# Editing a nanobody against a lipoyl-binding domain

The target was a lipoyl-binding domain-containing protein from Alphaproteobacteria, possibly just one domain of it.

Target sequence: MPIEIIMPKVDMDMDSGKLIAWHVGEGGKVEKGAPLFDIETDKAAMEIEAEADGHVHHRVAEGTVVPIGQPVAWLYAEGEAVGPPPTAAPAGSAGRGPV

Starting nanobody (VHH): QVQLVESGGGPVEAGGSLRLSCAASGRTDDLRAMAWFRQAPGKEREFLSVLFLRSGRASIADSVKGRFTMSRDPAKITVYLQMNGLKPEDTAVYYCAAISKKEFKKFNKDDPRLDWGQGTQVTVSS

Modelled complex:
């Protein structure tokens, strides 16, 4: 399972952040601790580092505003198969209300 | 501690250009970001740009995007602010700031983790 890379909370009043730059291309290799992407809010800017070694796939576009906790990319281990983005399926079971 | 020295200010005609420099010295090994601010007479200090030293990427305030760019000398801890299409409202003291954190607070000019230069005056005449 790839590691989900999320928009982190970097400011107490932050609801979302803008991803302003990627330091690695789609499918590009990163090492733990290397600069991965930059984010900006109206109050702050921050350099986000890779949490592990791997290959970055399914990056959101630069300039995208992303809510806190939402994915901006996925980090795949060496040799791990790259499929579609591991997004949640639609909530098909949500139709069972209180009956 | 970190010492910051700004230079390159001075008088300039409207429509002209200036390049400001800020050289960092002293304890620079832990620096993560450098930034430019300005303060016009009677106004609060305004964020202009920040550059993260490890990646070389800069973020520019919307008010000056397209006219101002921030860059660094790859050989030393020196950052530049290239200012084009200068207007009388750009008249201000321009300040360099530096911090040893990967997070930069744009509106927290009172952050005790910031080191400040003494400023350089830019005066744009019409």
């Amino acid at each position: 399972m790839p590691i989900e890379i999320i928009m982190p909370k970097v400011d107490m009043d932050m609801d979302s952040g803008k991803l302003i730059a990627w330091h690695v291309g789609e499918g590009g290799k990163v090492e733990k601790g290397a600069p991965l992407f930059d984010i900006e809010t109206d109050k702050a800017a921050m350099e986000i580092e890779a949490e592990a070694d791997g290959h970055v796939h399914h990056r959101v576009a630069e300039g995208t505003v992303v809510p806190i906790g939402q994915p901006v990319a996925w980090l795949y281990a060496e040799g791990e198969a790259v499929g579609p983005p591991p997004t949640a399926a639609p909530a098909g079971s949500a139709g069972r209300g209180p009956v | 501690q970190v010492q910051l020295v700004e230079s390159g200010g001075g008088p300039v005609e409207a429509g002209g250009s200036l390049r400001l420099s800020c050289a960092a010295s002293g304890r620079t090994d832990d620096l993560r970001a450098m930034a430019w601010f300005r303060q016009a007479p009677g106004k609060e200090r305004e964020f202009l740009s920040v550059l993260f030293l490890r990646s070389g990427r800069a973020s520019i305030a919307d008010s000056v995007k397209g006219r101002f760019t921030m860059s660094r000398d790859p050989a030393k801890i020196t950052v530049y602010l290239q200012m084009n299409g200068l207007k009388p409202e750009d008249t201000a003291v321009y300040y360099c700031a530096a911090i040893s954190k990967k997070e930069f607070k744009k509106f927290n000019k009172d952050d005790p983790r910031l080191d400040w230069g003494q400023g350089t005056q830019v005066t744009v005449s019409s």

The site centred on a target strand running through Ala44, Ala45, Met46 and Glu47, flanked by Glu40 and Glu49, with His23 and Pro35 in nearby loops. The nanobody's CDR3 loop paired with this strand through backbone hydrogen bonds, while CDR1 and CDR2 added side-chain contacts. Numbering is sequential along each chain and follows no antibody scheme.

All structures and binding effects here came from computation, not from experiment. A script made each variant from the current lead, initially the starting nanobody, and edits were kept only when the variant came out ahead.

## Variant 1: K105R

Lys105 in CDR3 only grazed target Val10, Lys43 and Ala44. Changing it to arginine was predicted to be harmful. The variant could not be placed on the target with confidence, and such faint original contacts did not explain why.

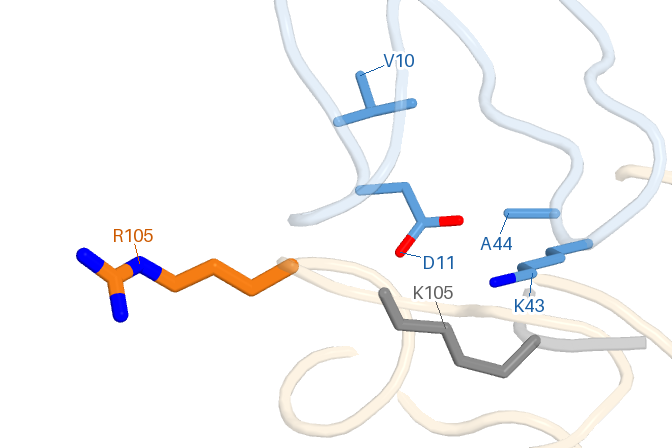
K105R overlaid on the earlier pose near target Val10, Lys43 and Ala44, with the old side chain gray, the new one orange and target residues blue. The close-ups each come from a single predicted structure, whose polar contacts are dashed; the text goes by what most predictions agree on, which may be fewer bonds.

## Variant 2: F104S

Serine replaced CDR3's Phe104, whose backbone hydrogen-bonded to that of target Ala45. The variant came out behind in the prediction, with no reliable binding geometry. Serine can make the same backbone bond, so the larger hydrophobic side chain may have helped shape the loop.

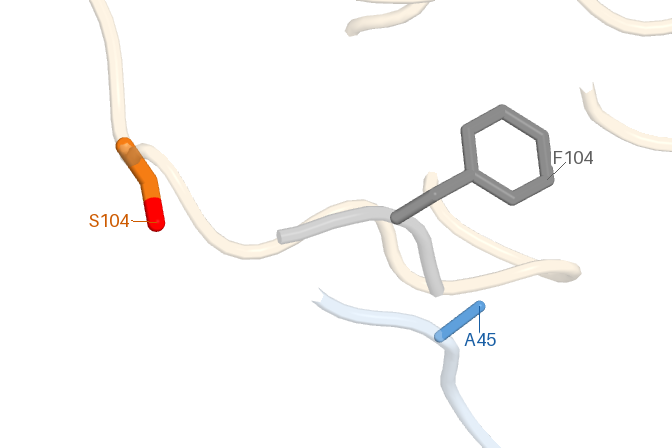
F104S overlaid on the earlier pose beside target Ala45.

## Variant 3: R32Q + F107W

Arg32 in CDR1 formed salt bridges with target Glu47 and Glu49, while Phe107 in CDR3 rested against target Lys43. Together, the edits were predicted to diminish binding. The pose became uncertain. Losing a positive charge beside two glutamates was a plausible cause, although the bulkier tryptophan could have contributed.

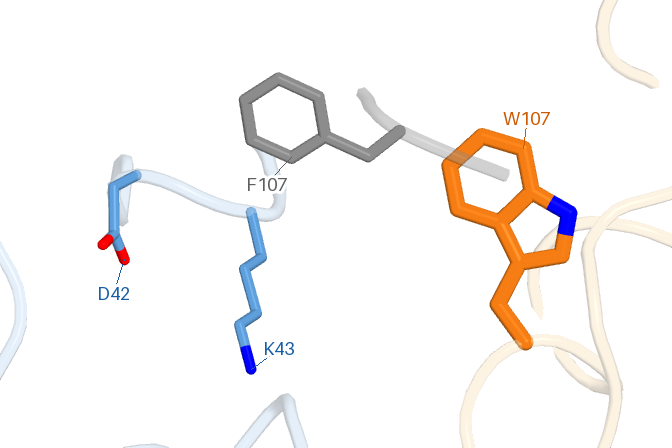
F107W overlaid on the earlier pose near target Asp42 and Lys43.

## Variant 4: F52T + E103V

Phe52 in CDR2 lay across target Ala45, Met46 and Glu47, and Glu103 in CDR3 also touched that methionine. This pair of edits was predicted to be harmful, and no convincing complex emerged. Threonine may have been too small to cover the strand, but its effect could not be separated from valine's.

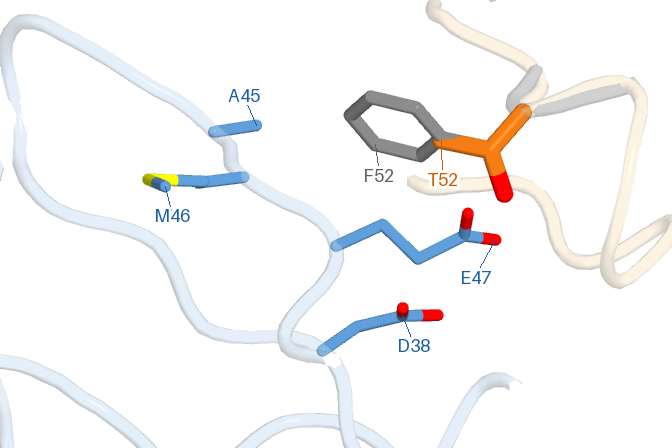
F52T overlaid on the earlier pose against target Ala45, Met46 and Glu47.

## Variant 5: R32H + F52H + R54K + F107D

Binder Arg32 and Arg54 both paired with target Glu49, the former also reaching Glu47 and the latter the backbone of Gly33. Binder Phe52 covered the strand, and Phe107 met target Lys43. The variant fell far behind in the prediction and lacked a dependable pose. It probably disturbed charge pairing and hydrophobic packing at once.

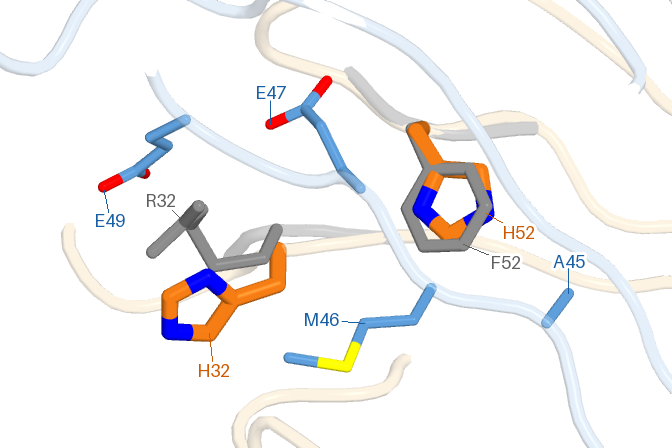
F52H and R32H overlaid on the earlier pose near target Ala45, Met46, Glu47 and Glu49.

## Variant 6: R57N

Arg57 in CDR2 hydrogen-bonded to the backbone of target Trp22 and leaned on His23. Asparagine here was predicted to diminish binding, leaving the nanobody's placement unresolved. In this version of the interface, arginine's long reach may have helped anchor the loop.

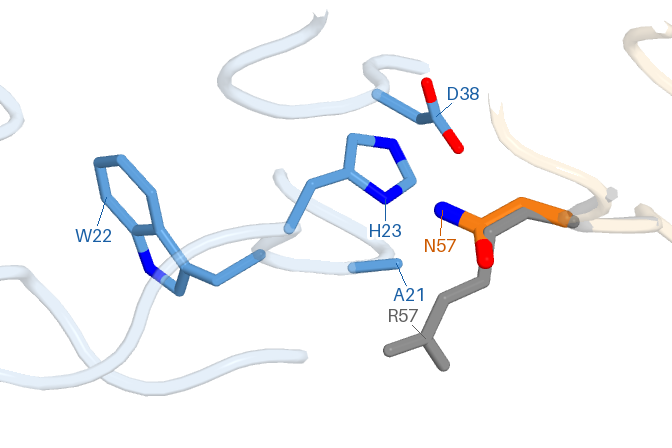
R57N overlaid on the earlier pose near target Ala21, Trp22 and His23.

## Variant 7: F52R + S55N + E103V + K106E

Binder Phe52 and Glu103 shared target Met46, while binder Ser55 touched His23 and Pro35 and hydrogen-bonded to Glu47. Lys106 in CDR3 formed a salt bridge with target Glu40 and bonded to the backbones of Thr41 and Lys43. The combination was predicted to be very harmful. No trustworthy pose remained, and repulsion between the new glutamate and target Glu40 was one likely factor.

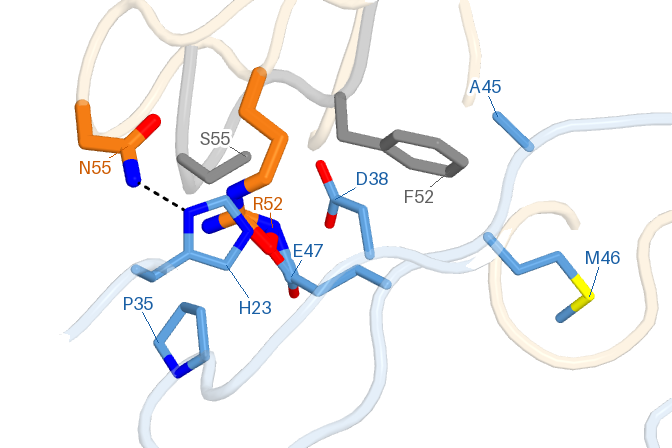
F52R and S55N near target His23, Pro35, Met46 and Glu47.

## Variant 8: F52W + I99T + E103L + F107T

Binder Phe52 covered the strand, Glu103 touched target Met46 and Phe107 touched target Lys43, while Ile99 in CDR3 had no consistent partner on the target. The variant came out ahead in the prediction and became the current lead, carrying all four edits forward.

Trp52 and Leu103 kept their predecessors' contacts, and neither threonine steadily engaged the target. Binder Arg54 gained contact with target Pro35, while Ser55 lost its bond to target Glu47. A broader ring and a nonpolar leucine may have suited the surface around Met46, though this variant isolated neither.

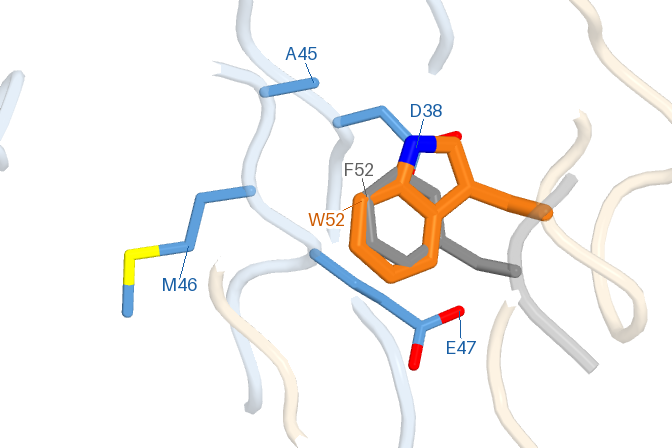
F52W against target Ala45, Met46 and Glu47.

## Variant 9: R57H + K106H

In the current lead, Arg57 rested on target Ala21, and Lys106 engaged target Glu40, Thr41, Lys43 and Ala44. The two histidines were predicted to diminish binding. His57 spread across target Ile20, Ala21, His23 and Asp38, but His106 retained only Lys43 and Ala44. Shorter than lysine and mostly neutral, it had lost the salt bridge, which probably outweighed the added packing.

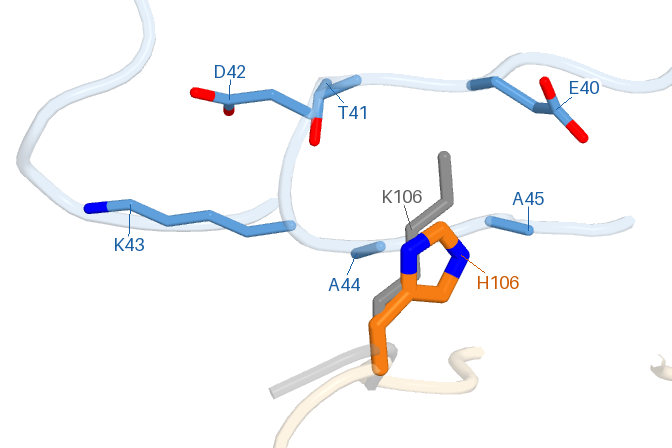
K106H beside target Glu40, Thr41, Lys43 and Ala44.

## Variant 10: R57Y + K106V

Tyrosine replaced binder Arg57 beside target Ala21, and valine replaced Lys106, the partner of target Glu40. The prediction put this variant far behind, without a settled pose. Valine can form neither a salt bridge nor a side-chain hydrogen bond, making it the likelier cause, though tyrosine was not tested alone.

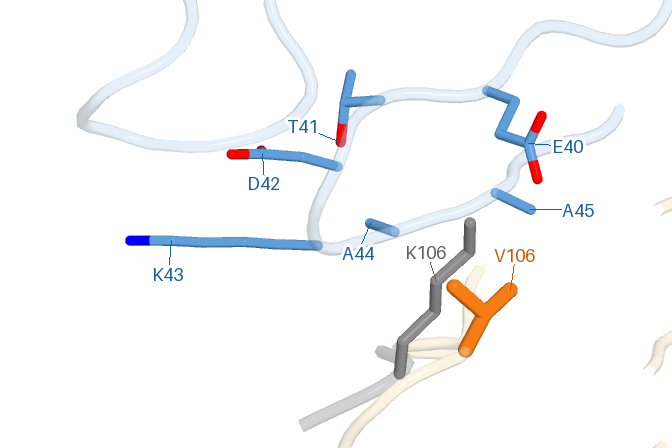
K106V beside target Glu40, Thr41, Lys43 and Ala44.

## Variant 11: R32Q + S55G + F104G + K106H

Binder Arg32 and Lys106 held target glutamates at opposite ends of the strand. Ser55 touched target His23, and Phe104 paired with the backbone of target Ala45. These edits were predicted to diminish binding sharply, and the complex could not be modelled reliably. Removing two charges while adding flexible glycines may have loosened both the anchors and the loops.

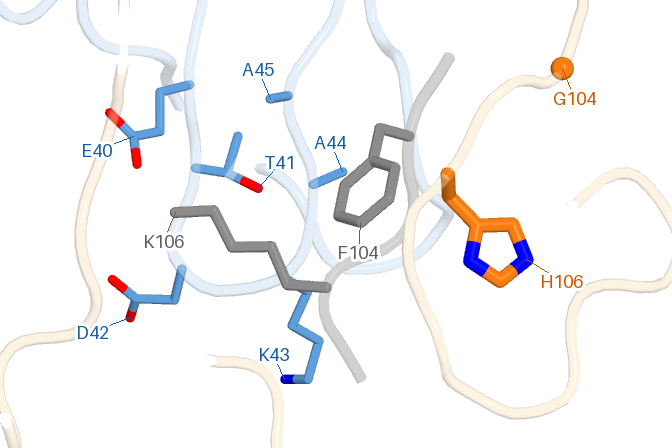
K106H and F104G overlaid on the earlier pose along target Glu40 through Ala45.

## Variant 12: S55T

Ser55 in CDR2 sat against target His23. Threonine was predicted to be helpful, and this variant became the current lead. Thr55 touched both His23 and Pro35, suggesting that its extra methyl group improved the fit against those rings. Elsewhere, binder Lys106 lost its packing against target Glu40 but kept the salt bridge.

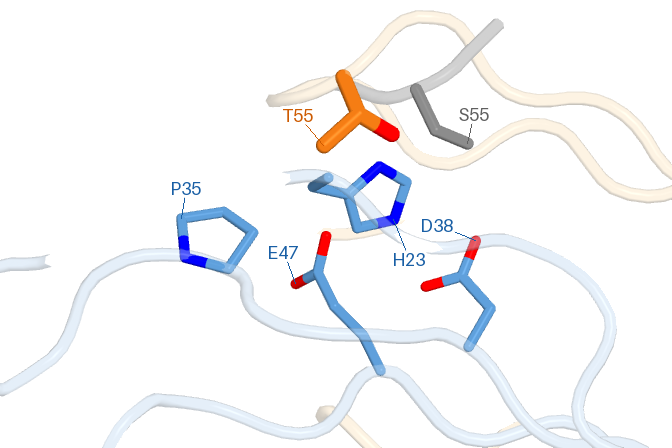
S55T near target His23 and Pro35.

## Variant 13: K102P + F104L

In CDR3, Lys102 touched target Met46 and paired with the backbone of Glu47, while Phe104 paired with that of target Ala45. The edits were predicted to boost binding, and both joined the current lead.

Both backbone bonds survived, and binder Arg57 gained contact with target His23. Proline has no backbone NH but can still accept a hydrogen bond through its carbonyl. It may have stiffened the loop in a useful shape while leucine preserved hydrophobic bulk, though their separate contributions were unknown.

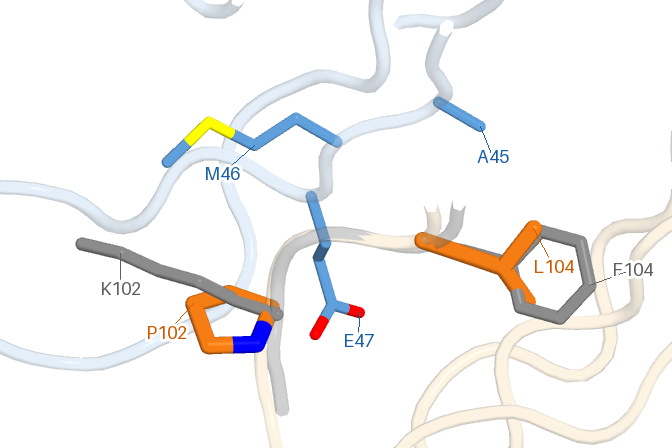
K102P and F104L along target Ala45, Met46 and Glu47.

## Variant 14: W52F

This edit returned binder Trp52, which covered target Ala45, Met46 and Glu47, to phenylalanine. The reversal was predicted to be very harmful.

Phe52 touched the same residues plus target Asp38, but its neighbours rearranged. Binder Arg32 and Pro102 lost their bonds to target Glu47, and Leu103 left target Met46. New contacts, including a salt bridge from binder Lys105 to target Glu40, apparently did not compensate. The larger ring probably helped hold the surrounding interface in position.

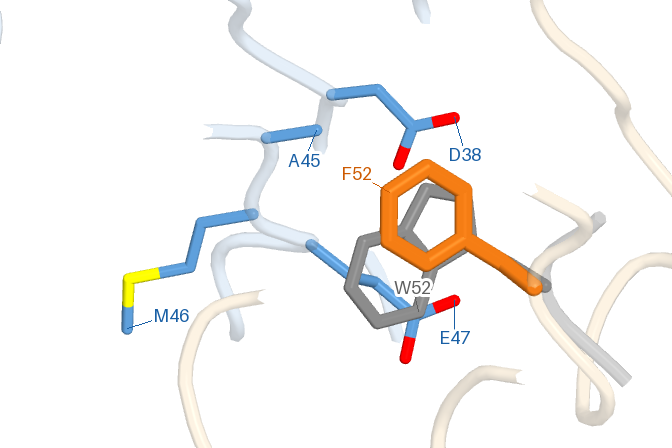
W52F near target Asp38, Ala45, Met46 and Glu47.

## Variant 15: P102A + K106Y

Binder Pro102 paired with the backbone of target Glu47, and Lys106 bonded to target Glu40, Thr41 and Lys43. The variant came out far behind in the prediction. Ala102 touched target Met46, which binder Leu103 no longer reached, and Tyr106 lay against target Asp42 and Lys43. Both edited positions had traded specific polar bonds for simple packing, probably a poor exchange.

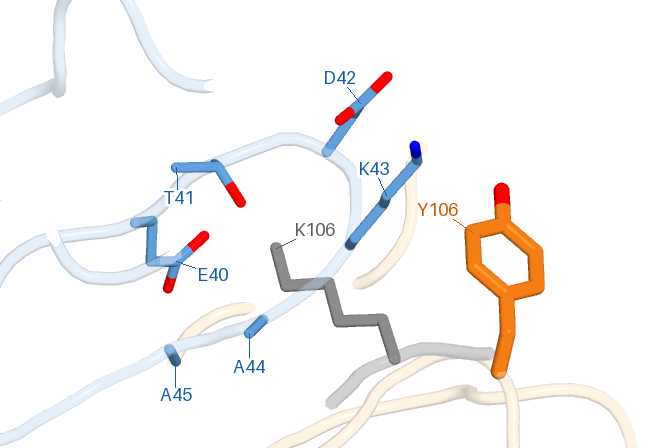
K106Y beside target Glu40, Asp42 and Lys43.

## Variant 16: R54A

Arg54 in CDR2 now lay against target Pro35 and formed salt bridges with Glu47 and Glu49. Trimming it to alanine was predicted to diminish binding greatly. No credible pose was found, suggesting that binder Arg32 alone could not hold this acidic patch.

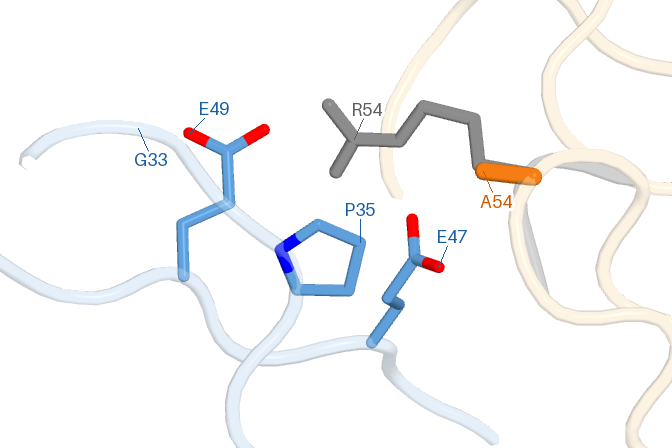
R54A overlaid on the earlier pose near target Pro35, Glu47 and Glu49.

## Variant 17: R57N + K105N

Binder Arg57 touched target Ala21 and His23 and paired with Glu62, while Lys105 only brushed target Lys43 and Ala44. The two asparagines were predicted to be helpful, making this variant the current lead.

Asn57 kept only His23, and Asn105 scarcely reached Lys43. However, binder Leu103 gained contact with target Ala44, and Thr107 with target Lys43, so CDR3 may have settled more closely. Since R57N alone had come out behind in variant 6, the gain could have reflected K105N, the intervening edits or both.

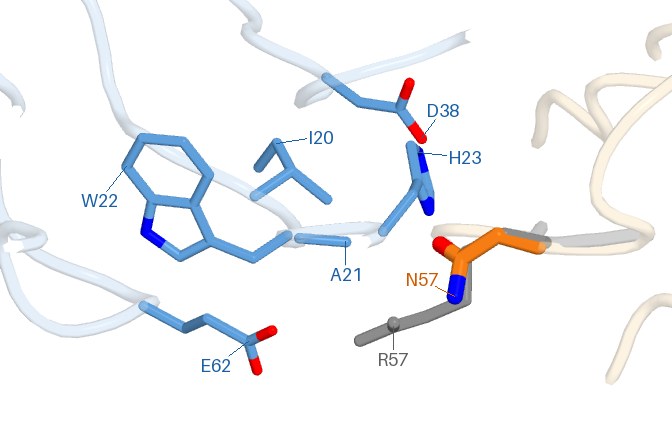
R57N near target Ala21, His23 and Glu62.

## Variant 18: L103F

Leu103 in CDR3 nestled against target Ala44 and Met46. Phenylalanine was predicted to be harmless but no real help, so the current lead kept leucine. Phe103 touched only Ala44, and binder Lys65 came near the like-charged target Lys18. The contacts did not explain why these changes cost so little.

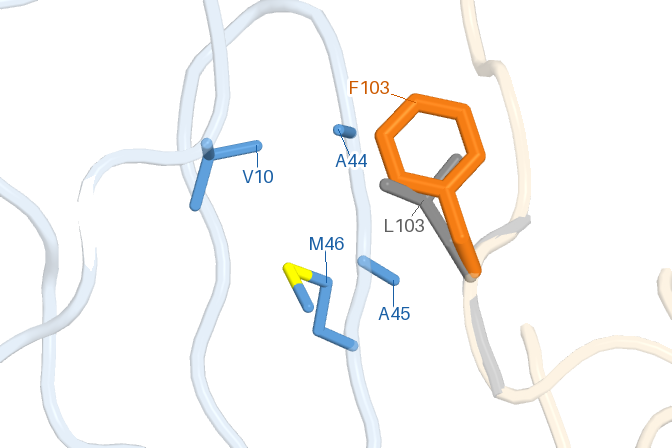
L103F near target Val10, Ala44 and Met46.

## What this target wants from a binder

The best design was variant 17, which came out far ahead of the start in the prediction and had a confidently modelled interface. It carried F52W + S55T + R57N + I99T + K102P + E103L + F104L + K105N + F107T.

Final sequence: QVQLVESGGGPVEAGGSLRLSCAASGRTDDLRAMAWFRQAPGKEREFLSVLWLRTGNASIADSVKGRFTMSRDPAKITVYLQMNGLKPEDTAVYYCAATSKPLLNKTNKDDPRLDWGQGTQVTVSS

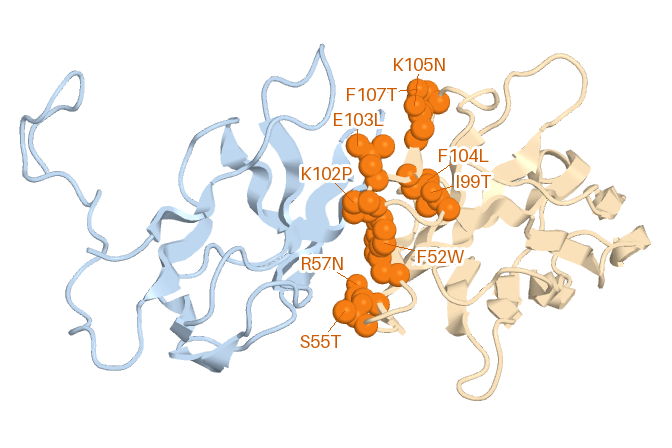
The final complex, with the target pale blue, the binder pale orange and side chains that differ from the start as orange spheres.

The predictions favored long, positive side chains at both ends of the target strand: binder Arg32 and Arg54 facing Glu47 and Glu49, and binder Lys106 facing Glu40. Only Arg54 was tested alone, but every variant that altered any of them fell behind. Between these anchors, the predictions preferred a broad tryptophan at binder position 52 over target Ala45 through Glu47, with threonine at 55 against target His23 and Pro35.

They also favored a CDR3 that kept its backbone bonds at positions 102, 104 and 106. Proline at 102 and leucine at 104 suited this arrangement together, and position 103 accepted either leucine or phenylalanine. Preferences at binder positions 57, 99, 105 and 107 were less clear, because their retained edits arrived in groups.

By these predictions, the things to avoid were removing or reversing the positive anchors, shrinking the ring at 52, putting a very small residue at 104 and placing arginine at 105. Extra packing did not appear to make up for lost salt bridges or backbone pairing.